The target was the ribonuclease P protein component from Chloroflexus aurantiacus.

Target sequence: MRRAYRLRRPEQFRRVRQEGRTFTSPWLILTVAPARRRTLRCGFVVSRRVGGAVQRNRARRRVREAVRLLLPRLTAGYDMVFTIRTPEVIDAPFTQLQDDITALLRQACLLPAPTNETVSPVSDTPLPQHERGSQ

Starting nanobody, numbered sequentially along the chain: QVQLAETGGGLVQPGGARTLSCAASESIANFDRHGWYRQAPGKPRELVAEIEDDGTTNYGDSLKGRFTISRDNAANTVNLQMNNLAPEDTALYYCNALRVGDDYFVLYWGQGTQVTVSS

Computed backbone of the complex, before any changes:
Amino acid sequence: MRRAYRLRRPEQFRRVRQEGRTFTSPWLILTVAPARRRTLRCGFVVSRRVGGAVQRNRARRRVREAVRLLLPRLTAGYDMVFTIRTPEVIDAPFTQLQDDITALLRQACLLPAPTNETVSPVSDTPLPQHERGSQ
Amino acid sequence: QVQLAETGGGLVQPGGARTLSCAASESIANFDRHGWYRQAPGKPRELVAEIEDDGTTNYGDSLKGRFTISRDNAANTVNLQMNNLAPEDTALYYCNALRVGDDYFVLYWGQGTQVTVSS
């Protein structure tokens, strides 16, 4: 049994909902709250409106995989909950799901913008600064 | 409360070798994946190496053949052996550890250790 890996889901989700900031996309709601400085925790919640158990499990797996691929790029020190409220997630092209999640994470300042590798001639493109979570 | 600590950084001559170690405050067997990442000034953080709980490894594209990740269960560390170091390998090196559940995951990061390769 992997007891050391288990988080207490109700308490964890309650804290994020009570203290967190909310960001919305066409398919997802992201709620984010501060956490331990060098830790990222991600939870996934699927509304019953998405469908039955099979459909909800498919939606969760798709969103979880998309977030997992971005995980090493995210700013640490946060707990977050992704809420899936629409069945469109089940059949959306995976690349569109990734783009939607990327946009949410950027709105929340959890995903650094691409670094400018070249200096423009006289008008430099400013590098984005993250006011929260930059470490 | 999981804590990760990197050691082994410092100044290295070009062509040199170095081993980084990532110690964990609990058994490394409790995690689904360990990784080493690095971030050079002005560049995004990039994958160096990952090792899964079954021993499967994955390496960043630019690092082929020079770096090796391994577990040392007796020392409770995940190690990165770096060979033939060059100035472009200068970066802050971070270890991480991933724990996966059915409807959540947790990623832990270390504080980082600096490796500087200069002539």

All the structures and binding effects described here came from computation, and none was measured.

Carrying asparagine 30 to serine and leucine 107 to glutamine, the binder was predicted to engage the target far more weakly than the baseline, at this point the starting design. The mutant had no reliable pose. Asn30, in CDR1, had made no lasting contact, whereas Leu107, in CDR3, had paired its backbone with the target's Leu40 and rested against the target's Leu71. A polar amide is a poor substitute in such a hydrophobic contact, so I suspected position 107, although the two changes were not separated.

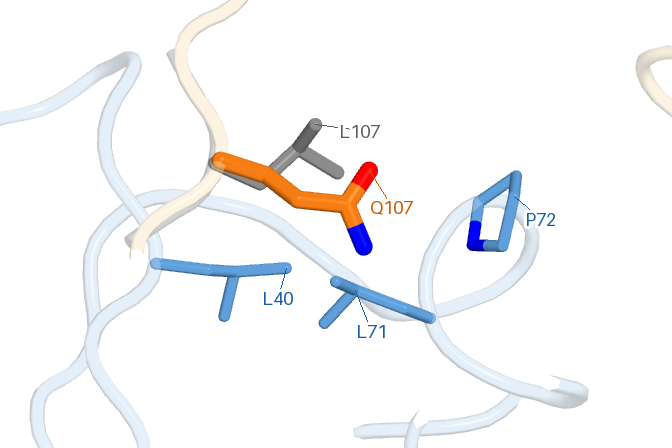
Leucine 107 to glutamine, overlaid on the earlier pose near Leu40, Leu71 and Pro72, with the old side chain gray, the new one orange and target residues blue. In every panel, a dashed line is a polar contact in that particular model; some don't hold up in repeat predictions, and the text doesn't count them.

For tyrosine 104 to arginine, the prediction was a large setback. The CDR3 tyrosine had lain against the target's Arg6, and with arginine in its place the complex could not be modelled with confidence. Trading an aromatic ring for a positive charge was probably costly on a surface already rich in arginine.

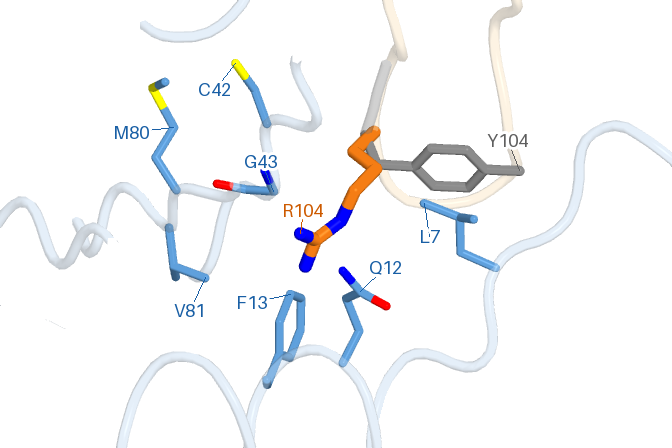
Tyrosine 104 to arginine, superposed on the earlier pose beside target Leu7, Gln12 and Phe13.

In silico, affinity fell far below the baseline with phenylalanine 105 to tryptophan and leucine 107 to aspartate. No credible pose emerged. Phe105 had been the center of the interface, pairing its backbone with the target's Cys42 while its ring touched Cys42 and Phe44 on a strand and Arg64, Val67, Arg68 and Leu71 on a helix. Tryptophan may have been too large for that niche, and aspartate put a charge where the binder had met Leu71. Either could have been responsible.

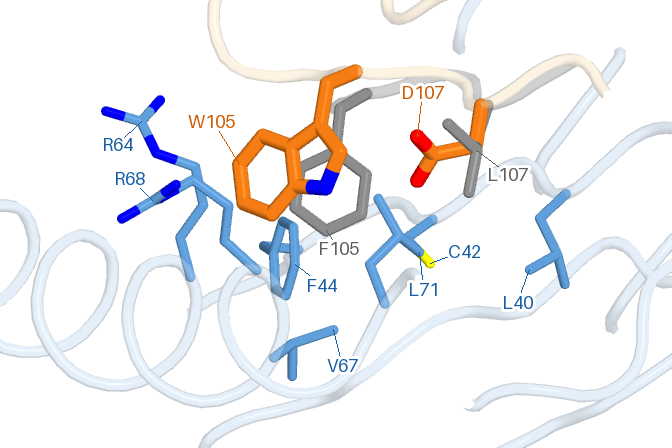
Phenylalanine 105 to tryptophan and leucine 107 to aspartate, placed on the earlier pose among target Leu40, Cys42, Phe44, Val67 and Leu71.

Changing asparagine 30 to phenylalanine left predicted binding about where it was. Neither side chain settled against the target, so the added hydrophobic surface apparently had nothing to work on. The baseline kept its asparagine.

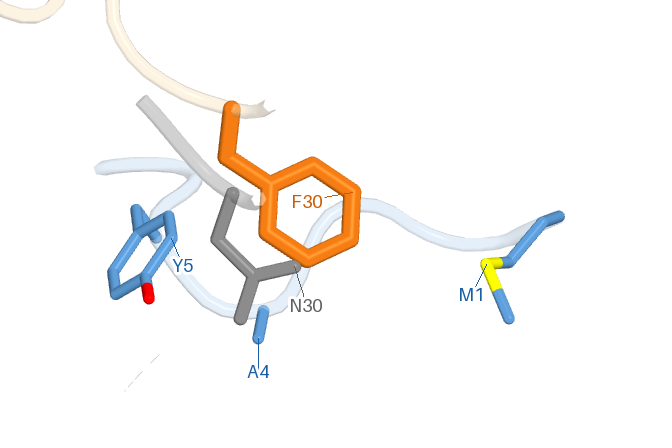
Asparagine 30 to phenylalanine, with target Met1, Ala4 and Tyr5.

With leucine 107 to tyrosine alone, the modelled interaction was far weaker than that of the baseline. The mutant could not be placed reliably, which showed that a change here was enough to upset the complex. A rigid ring with a hydroxyl presumably could not reproduce the fit of leucine against the target's Leu71.

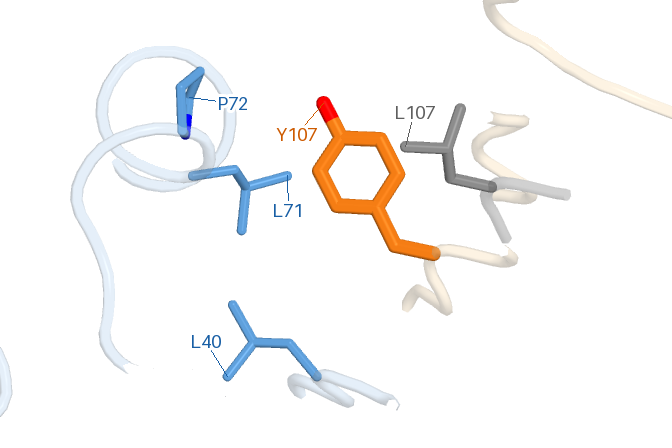
Leucine 107 to tyrosine, with target Leu40, Leu71 and Pro72.

Leucine 107 to tryptophan amounted to a severe predicted setback, again without a trustworthy pose. Since tryptophan is amply hydrophobic, the position seemed to ask for shape as well. A compact aliphatic side chain may be what lets the backbone pair with the target's Leu40 while the side chain reaches Leu71.

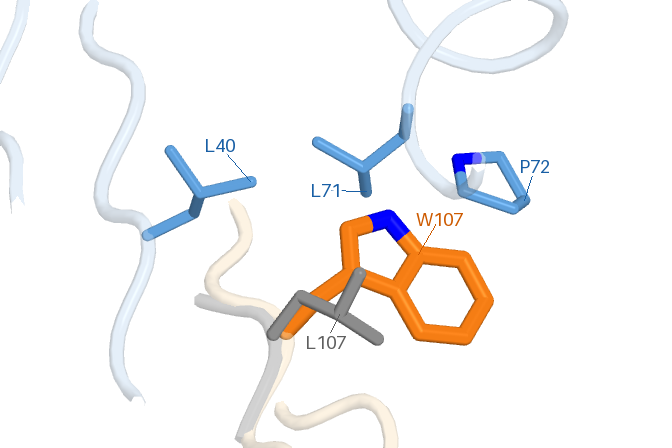
Leucine 107 to tryptophan, overlaid on the earlier pose next to target Leu40, Leu71 and Pro72.

The computed affinity of the arginine 33 to glycine mutant declined steeply. Arg33, in CDR1, sat close to the target's Arg68, and one might have expected relief from removing that like charge. But glycine made no stable contact, and the binder's Phe105 lost its packing on the target's Cys42 and Val67. I inferred that the arginine helped support the binding conformation of CDR3, and that this outweighed any repulsion.

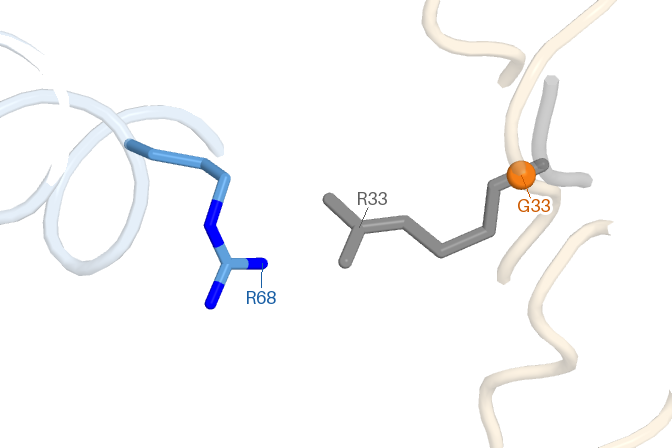
Arginine 33 to glycine, shown with target Arg68.

When arginine 99 was changed to valine, predicted binding improved. Both residues, at this CDR3 position, packed against the target's Tyr5, so the contacts did not explain the gain. Valine may have helped by preserving that packing while removing a positive charge near a basic target, and its branched side chain also suits an extended backbone. This mutant became the baseline.

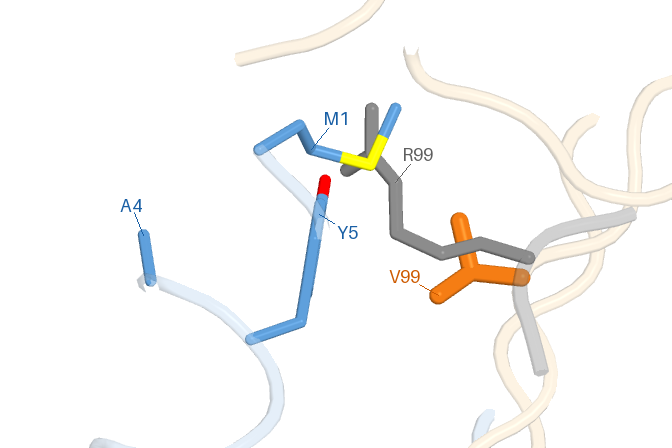
Arginine 99 to valine, with target Met1, Ala4 and Tyr5.

Carrying valine 100 to glutamate, the binder was expected to hold the target far less well than the new baseline. Val100 had made no persistent contact, yet the mutant had no dependable pose, and the contacts offered no reason. The valine may have helped shape CDR3. In any case, adding negative charge opposite a basic target was no guarantee of a gain.

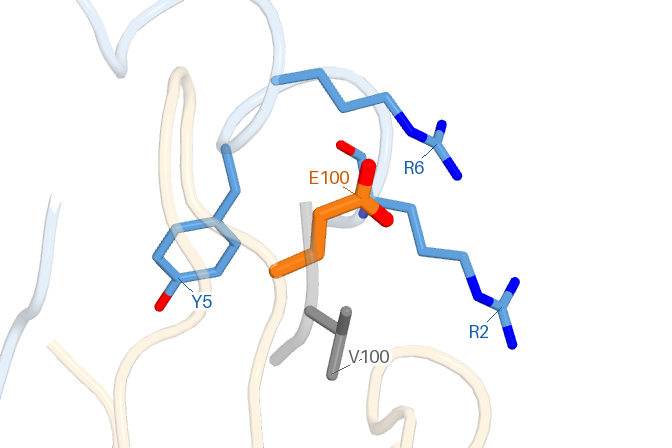
Valine 100 to glutamate, superposed on the earlier pose near target Arg2, Tyr5 and Arg6.

The computed result for arginine 33 to leucine together with phenylalanine 105 to tryptophan was a large setback. No convincing complex was found. The pair removed the arginine near the target's Arg68, whose loss had already proved costly, and put a bigger ring into the niche between Phe44 and Leu71. Tryptophan 105 had now appeared in two poor mutants, but each time with another suspect change, so its own effect remained uncertain.

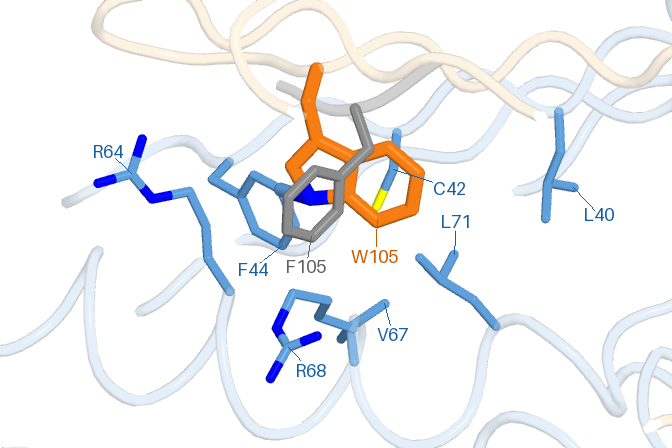
Phenylalanine 105 to tryptophan, among target Cys42, Phe44, Arg64, Val67, Arg68 and Leu71.

In silico, aspartate 103 to lysine lowered affinity sharply. In the baseline, this CDR3 aspartate packed against the target's Arg9, formed a salt bridge with it and made a backbone hydrogen bond to Phe44. The mutant had no reliable pose. Reversing the charge would turn attraction to Arg9 into repulsion, which seemed the likeliest cause.

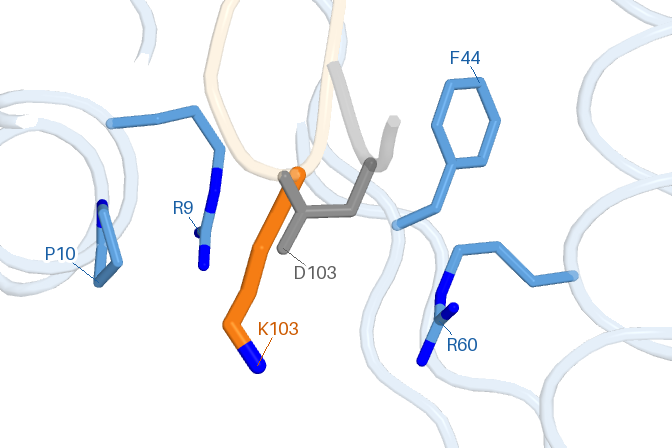
Aspartate 103 to lysine, laid onto the earlier pose with target Arg9, Pro10, Phe44 and Arg60.

Tyrosine 104 was changed to glutamate, and predicted binding declined. Where the tyrosine had leaned on the target's Arg6, glutamate lay against Leu7, and the binder shifted. Its Asp103 gained a salt bridge to the target's Arg60, while its Tyr108 came away from Tyr5. With both a positive and a negative replacement faring badly, loss of the aromatic ring looked a better explanation than the sign of the charge.

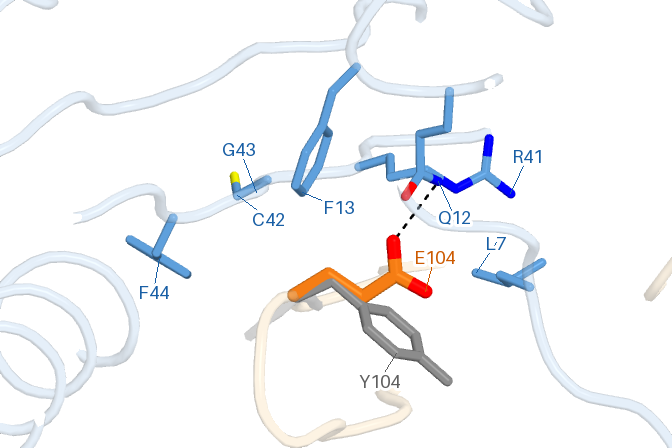
Tyrosine 104 to glutamate, with target Leu7, Gln12, Phe13 and Arg41 through Phe44.

With glutamate 52 to threonine and valine 106 to isoleucine, the modelled interaction was stronger than that of the baseline. Position 52, in CDR2, had no lasting contact before or after. Val106, in CDR3, had touched the target's Tyr5 and Arg41, whereas isoleucine touched only Arg41, and the binder's Tyr108 also left Tyr5. These contacts did not account for the gain. The longer side chain may have fitted the aliphatic stem of Arg41 better, but neither change could be credited alone. Both were carried forward.

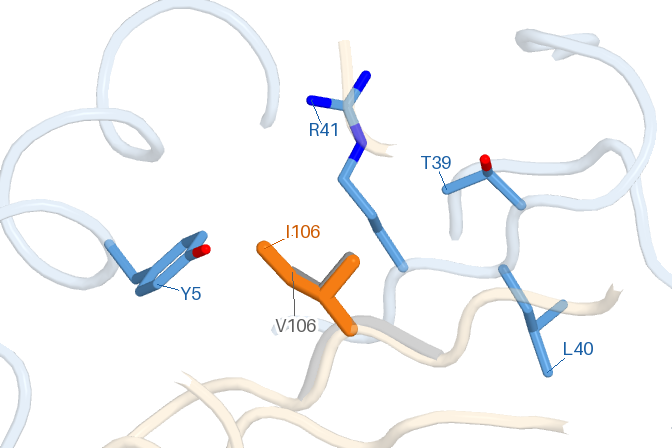
Valine 106 to isoleucine, with target Tyr5, Thr39, Leu40 and Arg41.

Tyrosine 104 to aspartate came out as a major predicted setback. In the updated baseline, the tyrosine hydrogen-bonded to the backbone of the target's Tyr5 and packed on Arg9 and Phe13. Aspartate instead touched Leu7 and bonded to its backbone. The pose moved, bringing the binder's Asp103 into a salt bridge with Arg60 and its Tyr108 back onto Tyr5, but these did not compensate. A short, charged side chain presumably could not replace the broad face of the ring.

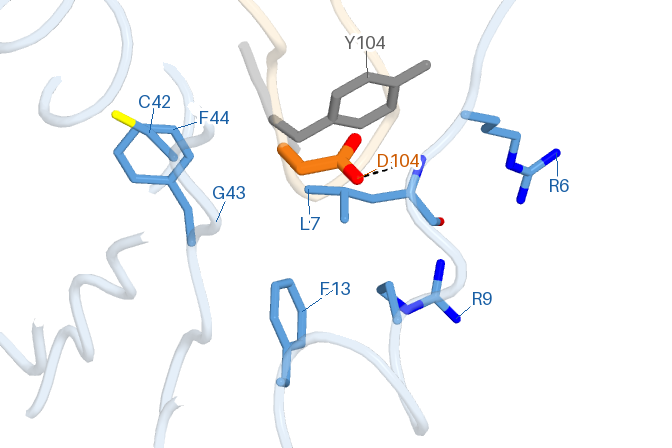
Tyrosine 104 to aspartate, with target Arg6, Leu7, Arg9 and Phe13.

Computed affinity rose above the baseline with phenylalanine 105 to leucine. Leucine kept the backbone hydrogen bond to the target's Cys42 and the packing on Phe44, Arg64, Arg68 and Leu71, while exchanging side-chain contact with Cys42 for contact with Val67. The binder also resettled, so that its Leu98 met the target's Arg68 and its Val100 met Arg64. The smaller hydrophobe seemed to let CDR3 sit more snugly against the helix. Leu105 joined the baseline.

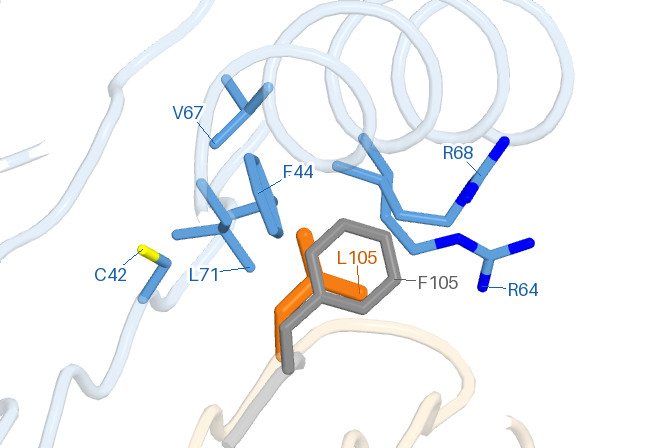
Phenylalanine 105 to leucine, among target Cys42, Phe44, Arg64, Val67, Arg68 and Leu71.

Valine 99 was changed to isoleucine and tyrosine 108 to phenylalanine, with essentially no effect on predicted binding. Isoleucine lay on the target's Tyr5 as valine had. Phe108 kept the tyrosine's contact with Thr39 and also reached Tyr5, while the pose shifted and the binder's Glu26 lost its packing there. These conservative changes may simply have redistributed contact around the same ring, and neither was retained.

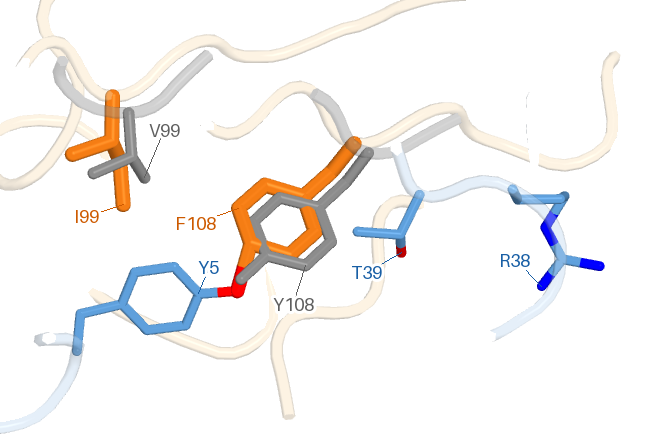
Valine 99 to isoleucine and tyrosine 108 to phenylalanine, with target Tyr5, Arg38 and Thr39.

Carrying serine 27 to tyrosine, the binder formed a modelled interaction that roughly matched the baseline. The pose moved, but neither residue at this CDR1 position held a contact with the target. There was apparently room for the ring and no partner for it, and the serine stayed.

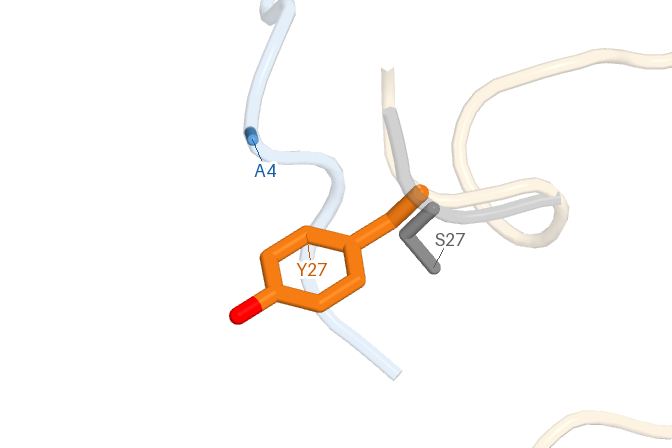
Serine 27 to tyrosine, shown with target Ala4.

Asparagine 30 to methionine was predicted to be neutral. In this baseline Asn30 touched the target's Tyr5. Methionine did not, and as the pose shifted the binder's Glu26 also lost its packing on that ring. Giving up both at no evident cost suggested that these CDR1 contacts contributed little. The change was not kept.

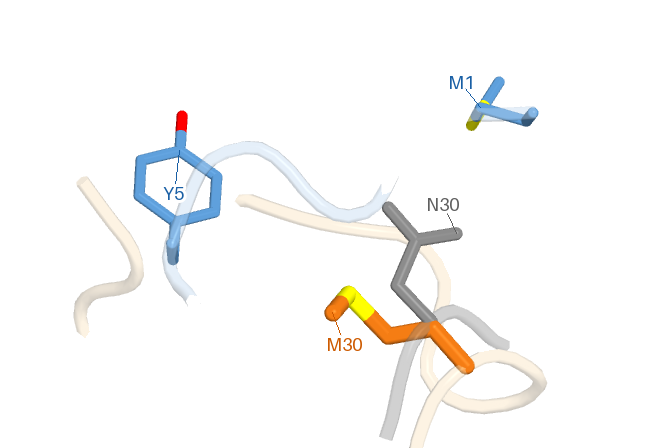
Asparagine 30 to methionine, with target Met1 and Tyr5.

The best design overall therefore combined glutamate 52 to threonine, arginine 99 to valine, phenylalanine 105 to leucine and valine 106 to isoleucine. It was predicted to bind far better than the starting nanobody, through a confidently modelled interface.

Final sequence: QVQLAETGGGLVQPGGARTLSCAASESIANFDRHGWYRQAPGKPRELVAEITDDGTTNYGDSLKGRFTISRDNAANTVNLQMNNLAPEDTALYYCNALVVGDDYLILYWGQGTQVTVSS

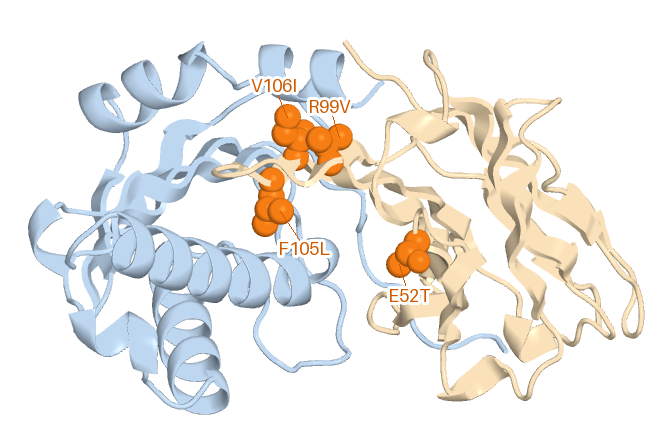
The whole final complex, with the target pale blue, the binder pale orange and the side chains that differ from the start as orange spheres.

For this target, the predictions favored a CDR3 running alongside an exposed strand, with the backbones of binder residues 103, 105 and 107 pairing with the target's Phe44, Cys42 and Leu40, and framework Trp109 continuing to Arg38. The side chains at 105 and 107 reached the neighboring helix, and leucine was the best residue tried at both. Position 104 favored tyrosine, which ended up against the target's Pro10 and Phe13, and 103 favored an acid facing Arg9. Branched aliphatic residues suited 99, on Tyr5, and 100, on Arg64, while isoleucine at 106, on Arg41, was favored in company with Thr52. Salt bridges from the binder's Asp32 and Asp53 to the target's Arg2 were also present, though their value was untested.

The predictions argued against aromatic residues at 107, charge of either sign at 104, lysine at 103, glutamate at 100 and stripping away Arg33, despite its like-charged neighbor. Tryptophan at 105 and polar residues at 107 looked unfavorable too, but were seen only alongside other changes. Larger side chains at 27 and 30 brought nothing. Basic as the target was, the models appeared to reward well-fitted hydrophobic side chains along the paired strand more than added negative charge.